# Fitting a minibinder to a flavodoxin domain

This site asks a binder to handle greasy side chains, charged groups and polar backbone within one surface of helices and strands. The target is a flavodoxin domain-containing protein from Lachnospiraceae, and the sequence may represent just one domain.

Target sequence: MRKAIVYASVHHGNTEKLVKRIAEECQVDLIDAVKQSDADLSSYDMIGFASRIYFSKFHQSILEFAEKNLPVDKKIFLICTYGGSANYKTIEQILDKRHASVVGNHVKY

Starting binder, 64 residues: VNEDGLYEHYFYLLLIDEQSNRRRFEMTVRYPSPEIADAVPARALRDFARLVIDALERLEREAQ

Predicted structure:
Amino acid sequence: MRKAIVYASVHHGNTEKLVKRIAEECQVDLIDAVKQSDADLSSYDMIGFASRIYFSKFHQSILEFAEKNLPVDKKIFLICTYGGSANYKTIEQILDKRHASVVGNHVKY
Amino acid sequence: VNEDGLYEHYFYLLLIDEQSNRRRFEMTVRYPSPEIADAVPARALRDFARLVIDALERLEREAQ
Repeated sequence: MRKAIVYASVHHGNTEKLVKRIAEECQVDLIDAVKQSDADLSSYDMIGFASRIYFSKFHQSILEFAEKNLPVDKKIFLICTYGGSANYKTIEQILDKRHASVVGNHVKY
Repeated sequence: VNEDGLYEHYFYLLLIDEQSNRRRFEMTVRYPSPEIADAVPARALRDFARLVIDALERLEREAQ
């Protein structure tokens, strides 16, 4: 199974540290959506999106990357960090257009 | 603020993956002070990365 994580990491680099640590132990390709707006994702079986939450949403680079590059019928997982609230509606709409497997929403305890 | 009152939260790490059933993994890191919010402890990153790794390996095993 080929996996990729498309990530956006700015400022303190916590998201980059997280995904790089995952890639050290799992076979997963890392794609920096801040530096790279295009990629052929067709060869991956599973695609992750990772960023800190900004203004209740994934980073804009993640949203734009998914809108532009996400193939149909891929298995998707989402990774995020945040301190307030998160709203997944925008990224879920992008995933729905491509019939991607929906990943659940954040539940705050 | 959580259900038990006011806590200092600086971030949540949420891994959501999906197979036949949706799976949600969430780790909460709580701090006594908001000043620590910009520096995620290395232990929290390591622990959450391990959760993600275990989930991904399980999904690969189930797909075989």

All structures and binding outcomes here come from computational prediction rather than measurement. Each mutant makes changes to the running best binder and is compared with it.

## 1. L13A+F48Y+V52F

In the binder's helix, F48 rests against target L18 and V52 against I22, while strand residue L13 has no steady partner. The mutant scores below the start and is dropped. It cannot be placed reliably on the target; crowding at position 52 is one possible cause.

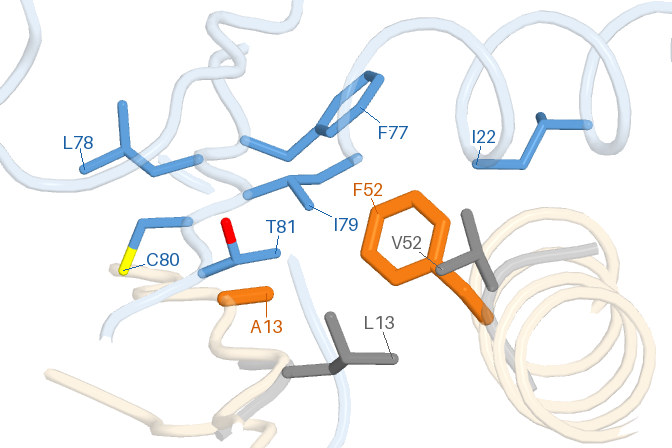
V52F and L13A near target I22 and F77 to T81, with old side chains gray, new ones orange and target residues blue. The close-ups each come from a single predicted structure, whose polar contacts are dashed; the text goes by what most predictions agree on, which may be fewer bonds.

## 2. R24T+R46W

Binder R24 contacts target N105, and binder R46 lies against the like-charged target R21. Predicted binding is unchanged, so the start stands. T24 hydrogen-bonds to the backbone of target V107, and W46 keeps the R21 contact. Binder R50 now approaches R21, perhaps replacing one repulsion with another.

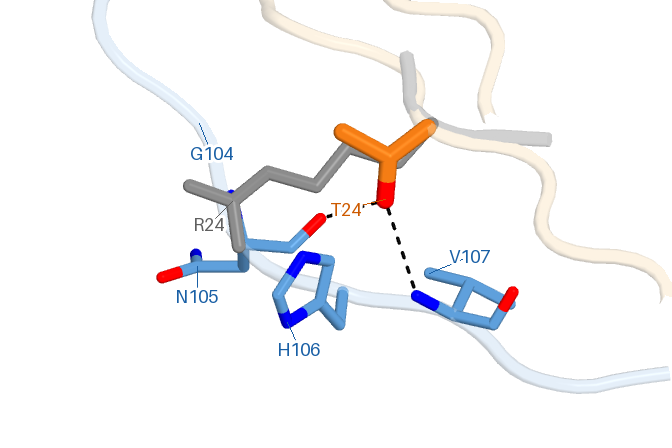
R24T beside target G104 to V107.

## 3. R22A

R22, on the binder's second strand, leans on target V102. Shortening it is predicted to be harmless, though the change is not kept. A22 meets target V103 instead, suggesting that the long side chain adds little in this pose.

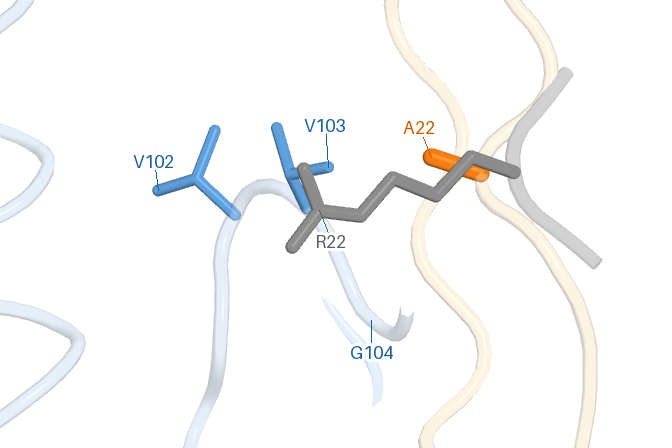
R22A with target V102, V103 and G104.

## 4. L15M+V52M

Binder L15 touches target F77, and V52 touches target I22. The pair is computed to be unfavorable and is discarded. No dependable binding pose emerges. Flexible methionines may fit less well than the branched originals, but neither can be blamed individually.

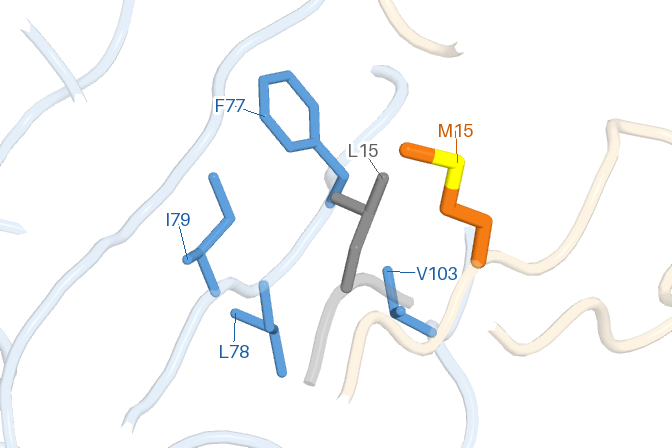
L15M laid onto the earlier pose, near target F77, L78, I79 and V103.

## 5. L14I+R24N+A63L

Binder L14 grazes target L78, R24 contacts target N105, and A63 just reaches target M1. The mutant scores level with the start, which stays. I14 pairs its backbone with target L78 and contacts Y88, L63 meets target M1 and K75, and N24 has no steady partner. These gains and losses may cancel.

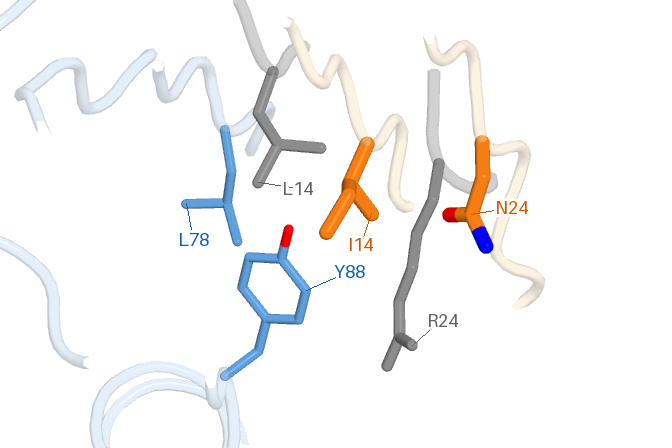
L14I and R24N with target L78 and Y88, the old binder laid onto the new pose.

## 6. Y10N+I16N+I53R

Binder Y10 brushes target Y82 and G83, I16 brushes target I76, V103 and G104, and I53 sits against target I22, E25 and C26. Together the changes are predicted to be harmless, and none is retained. In a shifted pose, N10 pairs with the backbone of target Y82 and R53 forms a salt bridge with target E25. N16 remains loosely engaged, and asparagine's weak preference for strands may offset those gains.

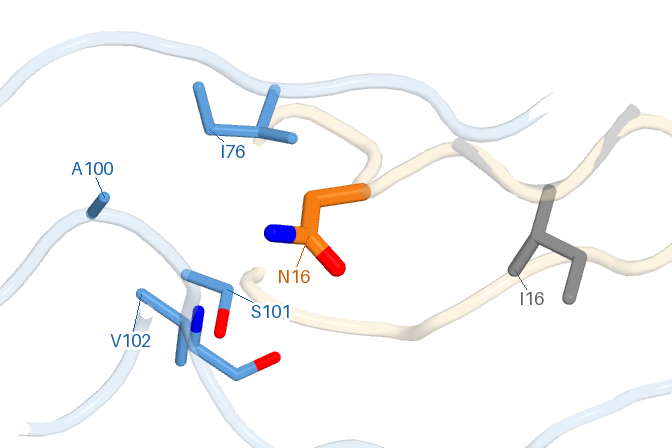
I16N near target I76 and A100 to V102, the old binder laid onto the new pose.

## 7. Y10N+F11L

Binder Y10 skims target Y82 and G83, while its neighbor F11 rests on target T81. Predicted binding holds steady, leaving the start in place. N10 hydrogen-bonds to the Y82 backbone and L11 still reaches T81, so an aromatic ring seems dispensable at both positions.

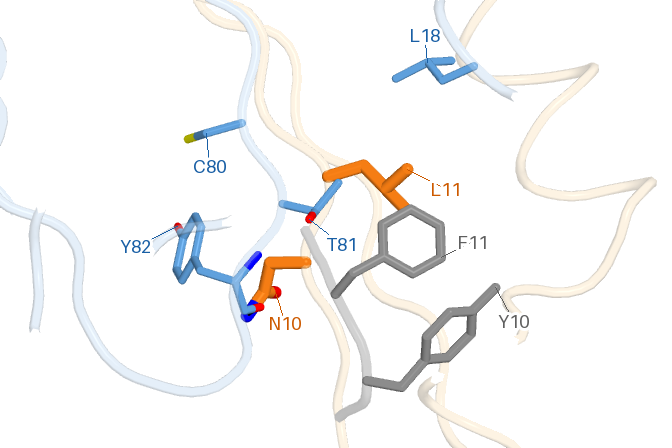
Y10N and F11L with target L18, T81 and Y82, the old binder laid onto the new pose.

## 8. N2L+L13W+E26H

Binder N2 and L13 lack steady contacts, and E26 hydrogen-bonds to target H106. This combination is computed to be neutral and is set aside. W13 reaches target F77 and I79, H26 only grazes target Y109, and L2 stays unengaged. Added hydrophobic contact may balance the lost hydrogen bond.

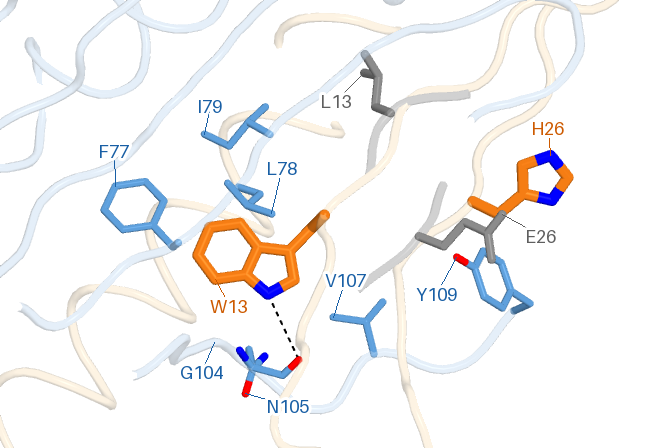
E26H and L13W with target F77, I79, V107 and Y109.

## 9. L45N+I53R

Along the binder's helix, L45 contacts target K17, and I53 contacts target I22, E25 and C26. Predicted binding is greatly improved, and this mutant becomes the running best.

N45 now lies against target L18, and R53 forms a salt bridge with E25. Binder F11, F48 and A49 gain contacts with target L18, I79 and I22 respectively, while binder R46 no longer has its charge close to target R21. The helix probably seats better. I53R also appears in the neutral mutant 6, so the salt bridge cannot take sole credit.

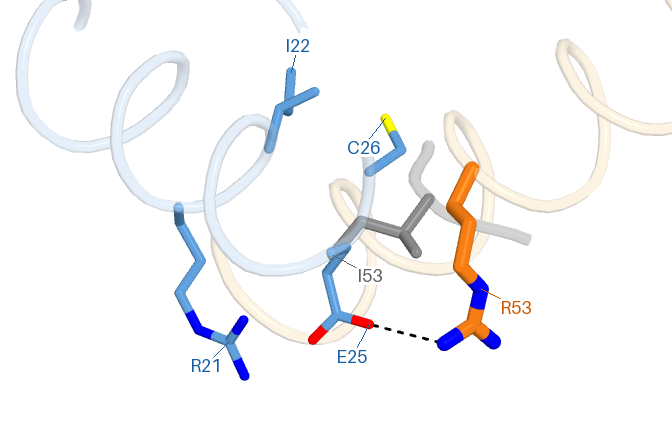
I53R among target R21, I22, E25 and C26.

## 10. Y12V+L56E+A63S

Binder Y12 pairs with the backbone of target C80 and contacts Y88. L56 nestles among target K3, M46 and F77, and A63 brushes target M1 and K75. The mutant scores far below the running best and is rejected.

V12 keeps the backbone bond and S63 disengages. E56 forms a salt bridge with K3 but leaves M46 and F77. The pose shifts, separating binder I16 and E18 from target I76 and K75. A charge in a largely hydrophobic spot is the likeliest cause.

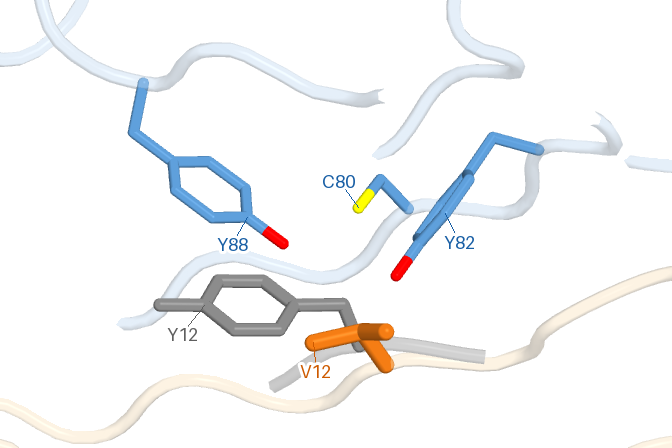
Y12V with target C80, Y82 and Y88.

## 11. E3A+Y12G+L59M

Binder E3 has no steady partner, Y12 contacts target C80 and Y88, and L59 contacts target M46 and K75. The set is predicted to be harmless but is not adopted. A3 stays free, M59 keeps both partners, and G12 retains just the C80 backbone bond, which may be what matters most there.

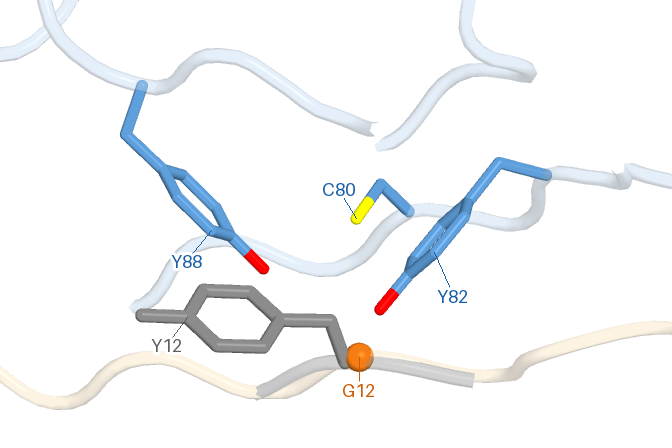
Y12G beside target C80, Y82 and Y88.

## 12. Y12L+I16V+L59V

Binder Y12 and I16 pair with the backbones of target C80 and I76, while L59 spans target M46 and K75. Predicted binding is reduced, so the running best stands. L12 preserves the tyrosine's contacts, but V16 trades its backbone bond for contact with target V102, and V59 loses K75. Binder R22 also loses a salt bridge to target E92. Frayed strand pairing and a shorter reach at 59 could both contribute.

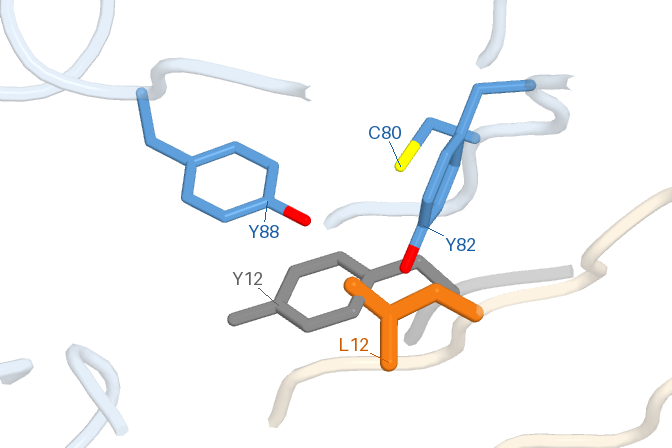
Y12L near target C80, Y82 and Y88.

## 13. Y12A+V52L

Binder Y12 lies against target C80 and Y88, and V52 fits against target I22 and I79. These changes are predicted to be harmful and are dropped. A12 keeps only its backbone bond, and L52 exchanges I79 for target F77. Binder E18 and L59 lose target K75 and M46 respectively. Since glycine is tolerated at 12, suspicion falls on the extra bulk at 52.

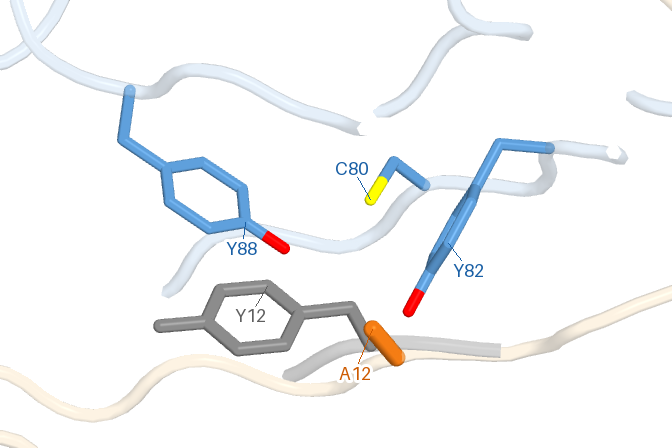
Y12A alongside target C80, Y82 and Y88.

## 14. L13Y

In the running best, binder L13 touches target F77. Tyrosine here is computed to be unfavorable, and leucine stays. Y13 hydrogen-bonds to target Y82 and pairs with C80, previously the partner of binder position 12, while binder I16 loses its bond to target I76. The strand appears to slip out of register.

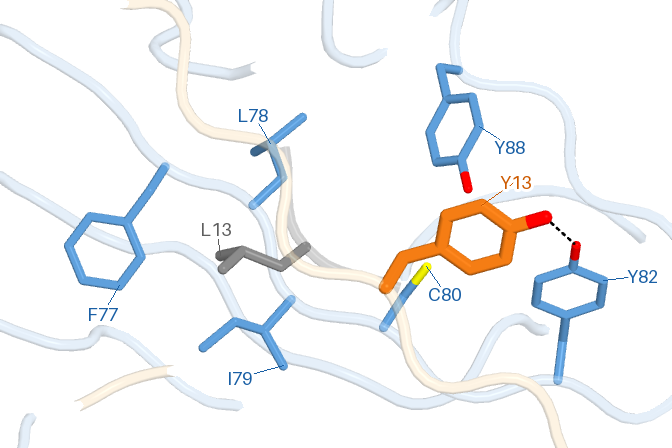
L13Y with target F77 to C80, Y82 and Y88.

## 15. L59W

Near the end of the binder's helix, L59 contacts target M46 and K75. The change is predicted to be helpful and joins the running best. W59 keeps both partners and adds target I76 and F77. The pose shifts, and binder E8 pairs with the backbone of target G84. The broad indole ring probably covers this patch more fully than leucine can.

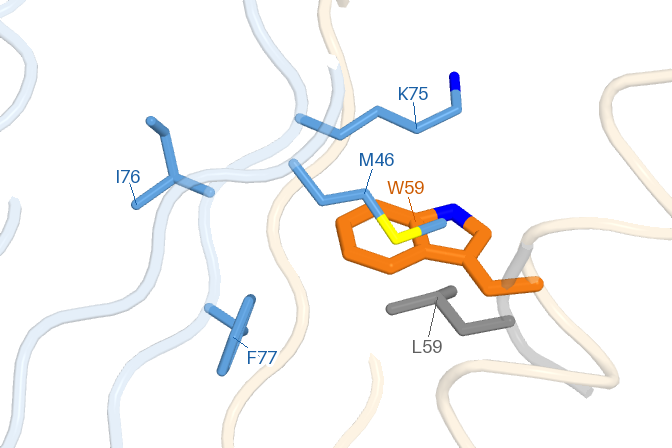
L59W among target M46, K75, I76 and F77.

## 16. L13M+E18K

Binder L13 rests on target F77, while loop residue E18 lies along target D73 to K75 and forms a salt bridge with K75. The mutant scores below the running best and is not kept. M13 holds F77, but K18 moves to target I76 and V103, and binder R22 and R24 lose salt bridges to target D96 and E92. Repulsion from the target's lysines plausibly displaces the loop.

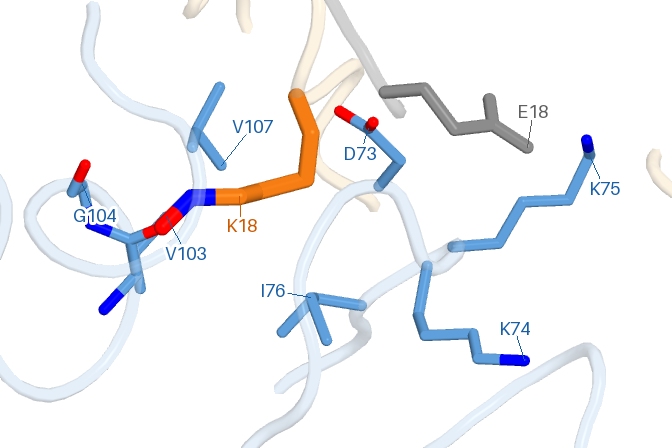
E18K near target D73 to I76 and V103.

## 17. F48Y

Binder F48 sits against target L18. With tyrosine, predicted binding is unchanged, so phenylalanine remains. Y48 touches target I22 and I79 as well as L18. The hydroxyl seems to fit, which points toward the other changes in mutant 1, although the background differs.

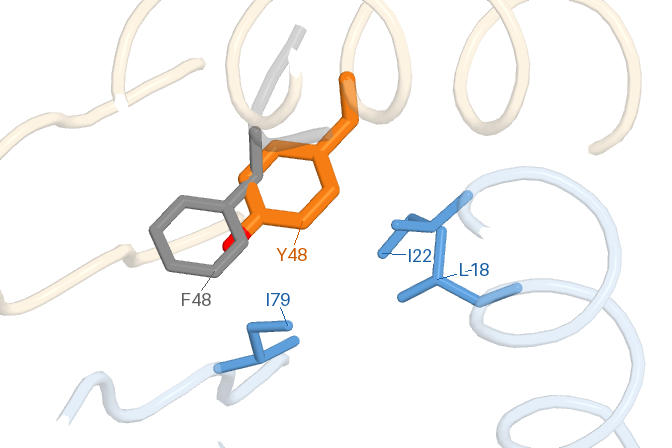
F48Y with target L18, I22 and I79.

## 18. Y10N+Y12G+P41M

Binder Y10 and Y12 pair with target Y82 and C80, Y12 also touches target I91, and P41 has no steady contact. The mutant scores above the running best and replaces it.

N10 adds a hydrogen bond to the Y82 backbone, G12 keeps its pairing, and M41 stays off the target. Binder L13 and L14 now engage target Y88, and binder R22 replaces R24 in a salt bridge to target E92. Removing the rings may let the strand settle closer. However, Y10N and Y12G each appear in neutral mutants, and the contacts reveal no role for P41M, so credit cannot be assigned.

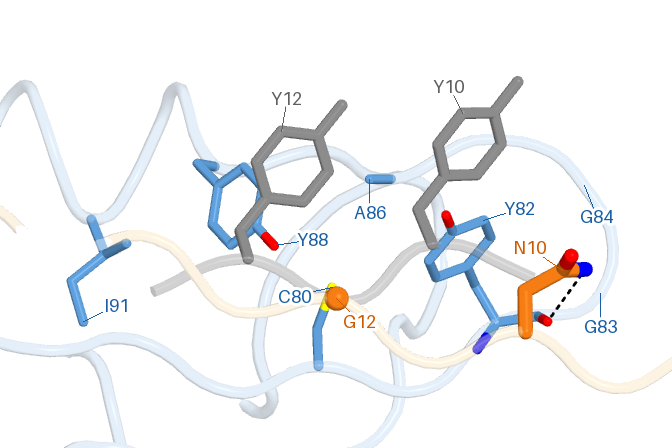
Y12G and Y10N with target C80, Y82, Y88 and I91.

## 19. E26A+E60A

Binder E26 grazes target Y82, while E60 hydrogen-bonds to the backbone of target M1 and forms a salt bridge with K3. Removing both acids is computed to be neutral, and the running best is retained. A26 still skims Y82, and A60 only brushes target M1 and M46. The lost polar bonds may be worth little in competition with water.

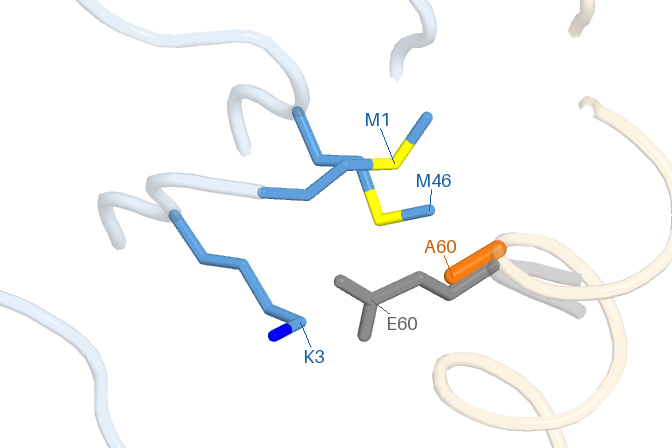
E60A near target M1, K3 and M46.

## The best design and what the target wants

Mutant 18 is the overall best, carrying Y10N+Y12G+P41M+L45N+I53R+L59W. Its predicted binding is far better than the start's, and its interface is modelled with confidence.

Final sequence: VNEDGLYEHNFGLLLIDEQSNRRRFEMTVRYPSPEIADAVMARANRDFARLVRDALERWEREAQ

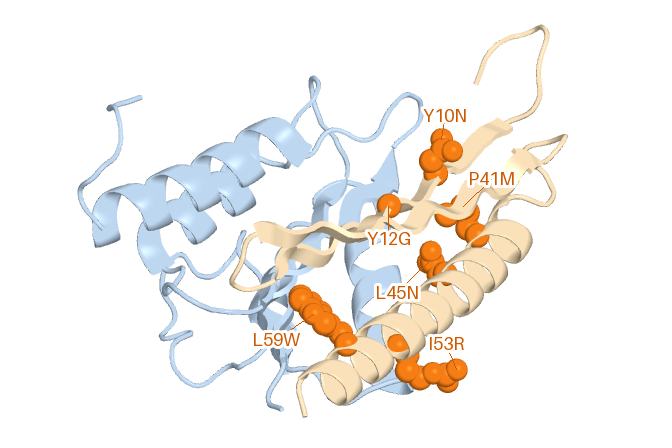
The final complex, with the target pale blue, the binder pale orange and side chains that differ from the start as orange spheres.

The predictions favor a binder strand whose positions 10, 12, 14 and 16 pair with the backbones of target Y82, C80, L78 and I76. Asparagine at 10 and glycine at 12 suffice, with aliphatic side chains at 13, 14 and 16. Nearby, an acid at binder 18 complements target K75, and arginine at 22 reaches target E92 and D96.

On the binder's helix, the predictions favor asparagine at 45 together with arginine at 53, facing target L18 and E25. The hydrophobic contacts come from an aromatic ring at 48, a compact valine at 52, leucine at 56 and tryptophan at 59, the only gain traced to a single change.

Tyrosine at binder 13 is predicted to be harmful on its own. Larger residues at 52, an acid at 56, lysine at 18 and valines at 16 and 59 also look worth avoiding, though each is tested only alongside other changes.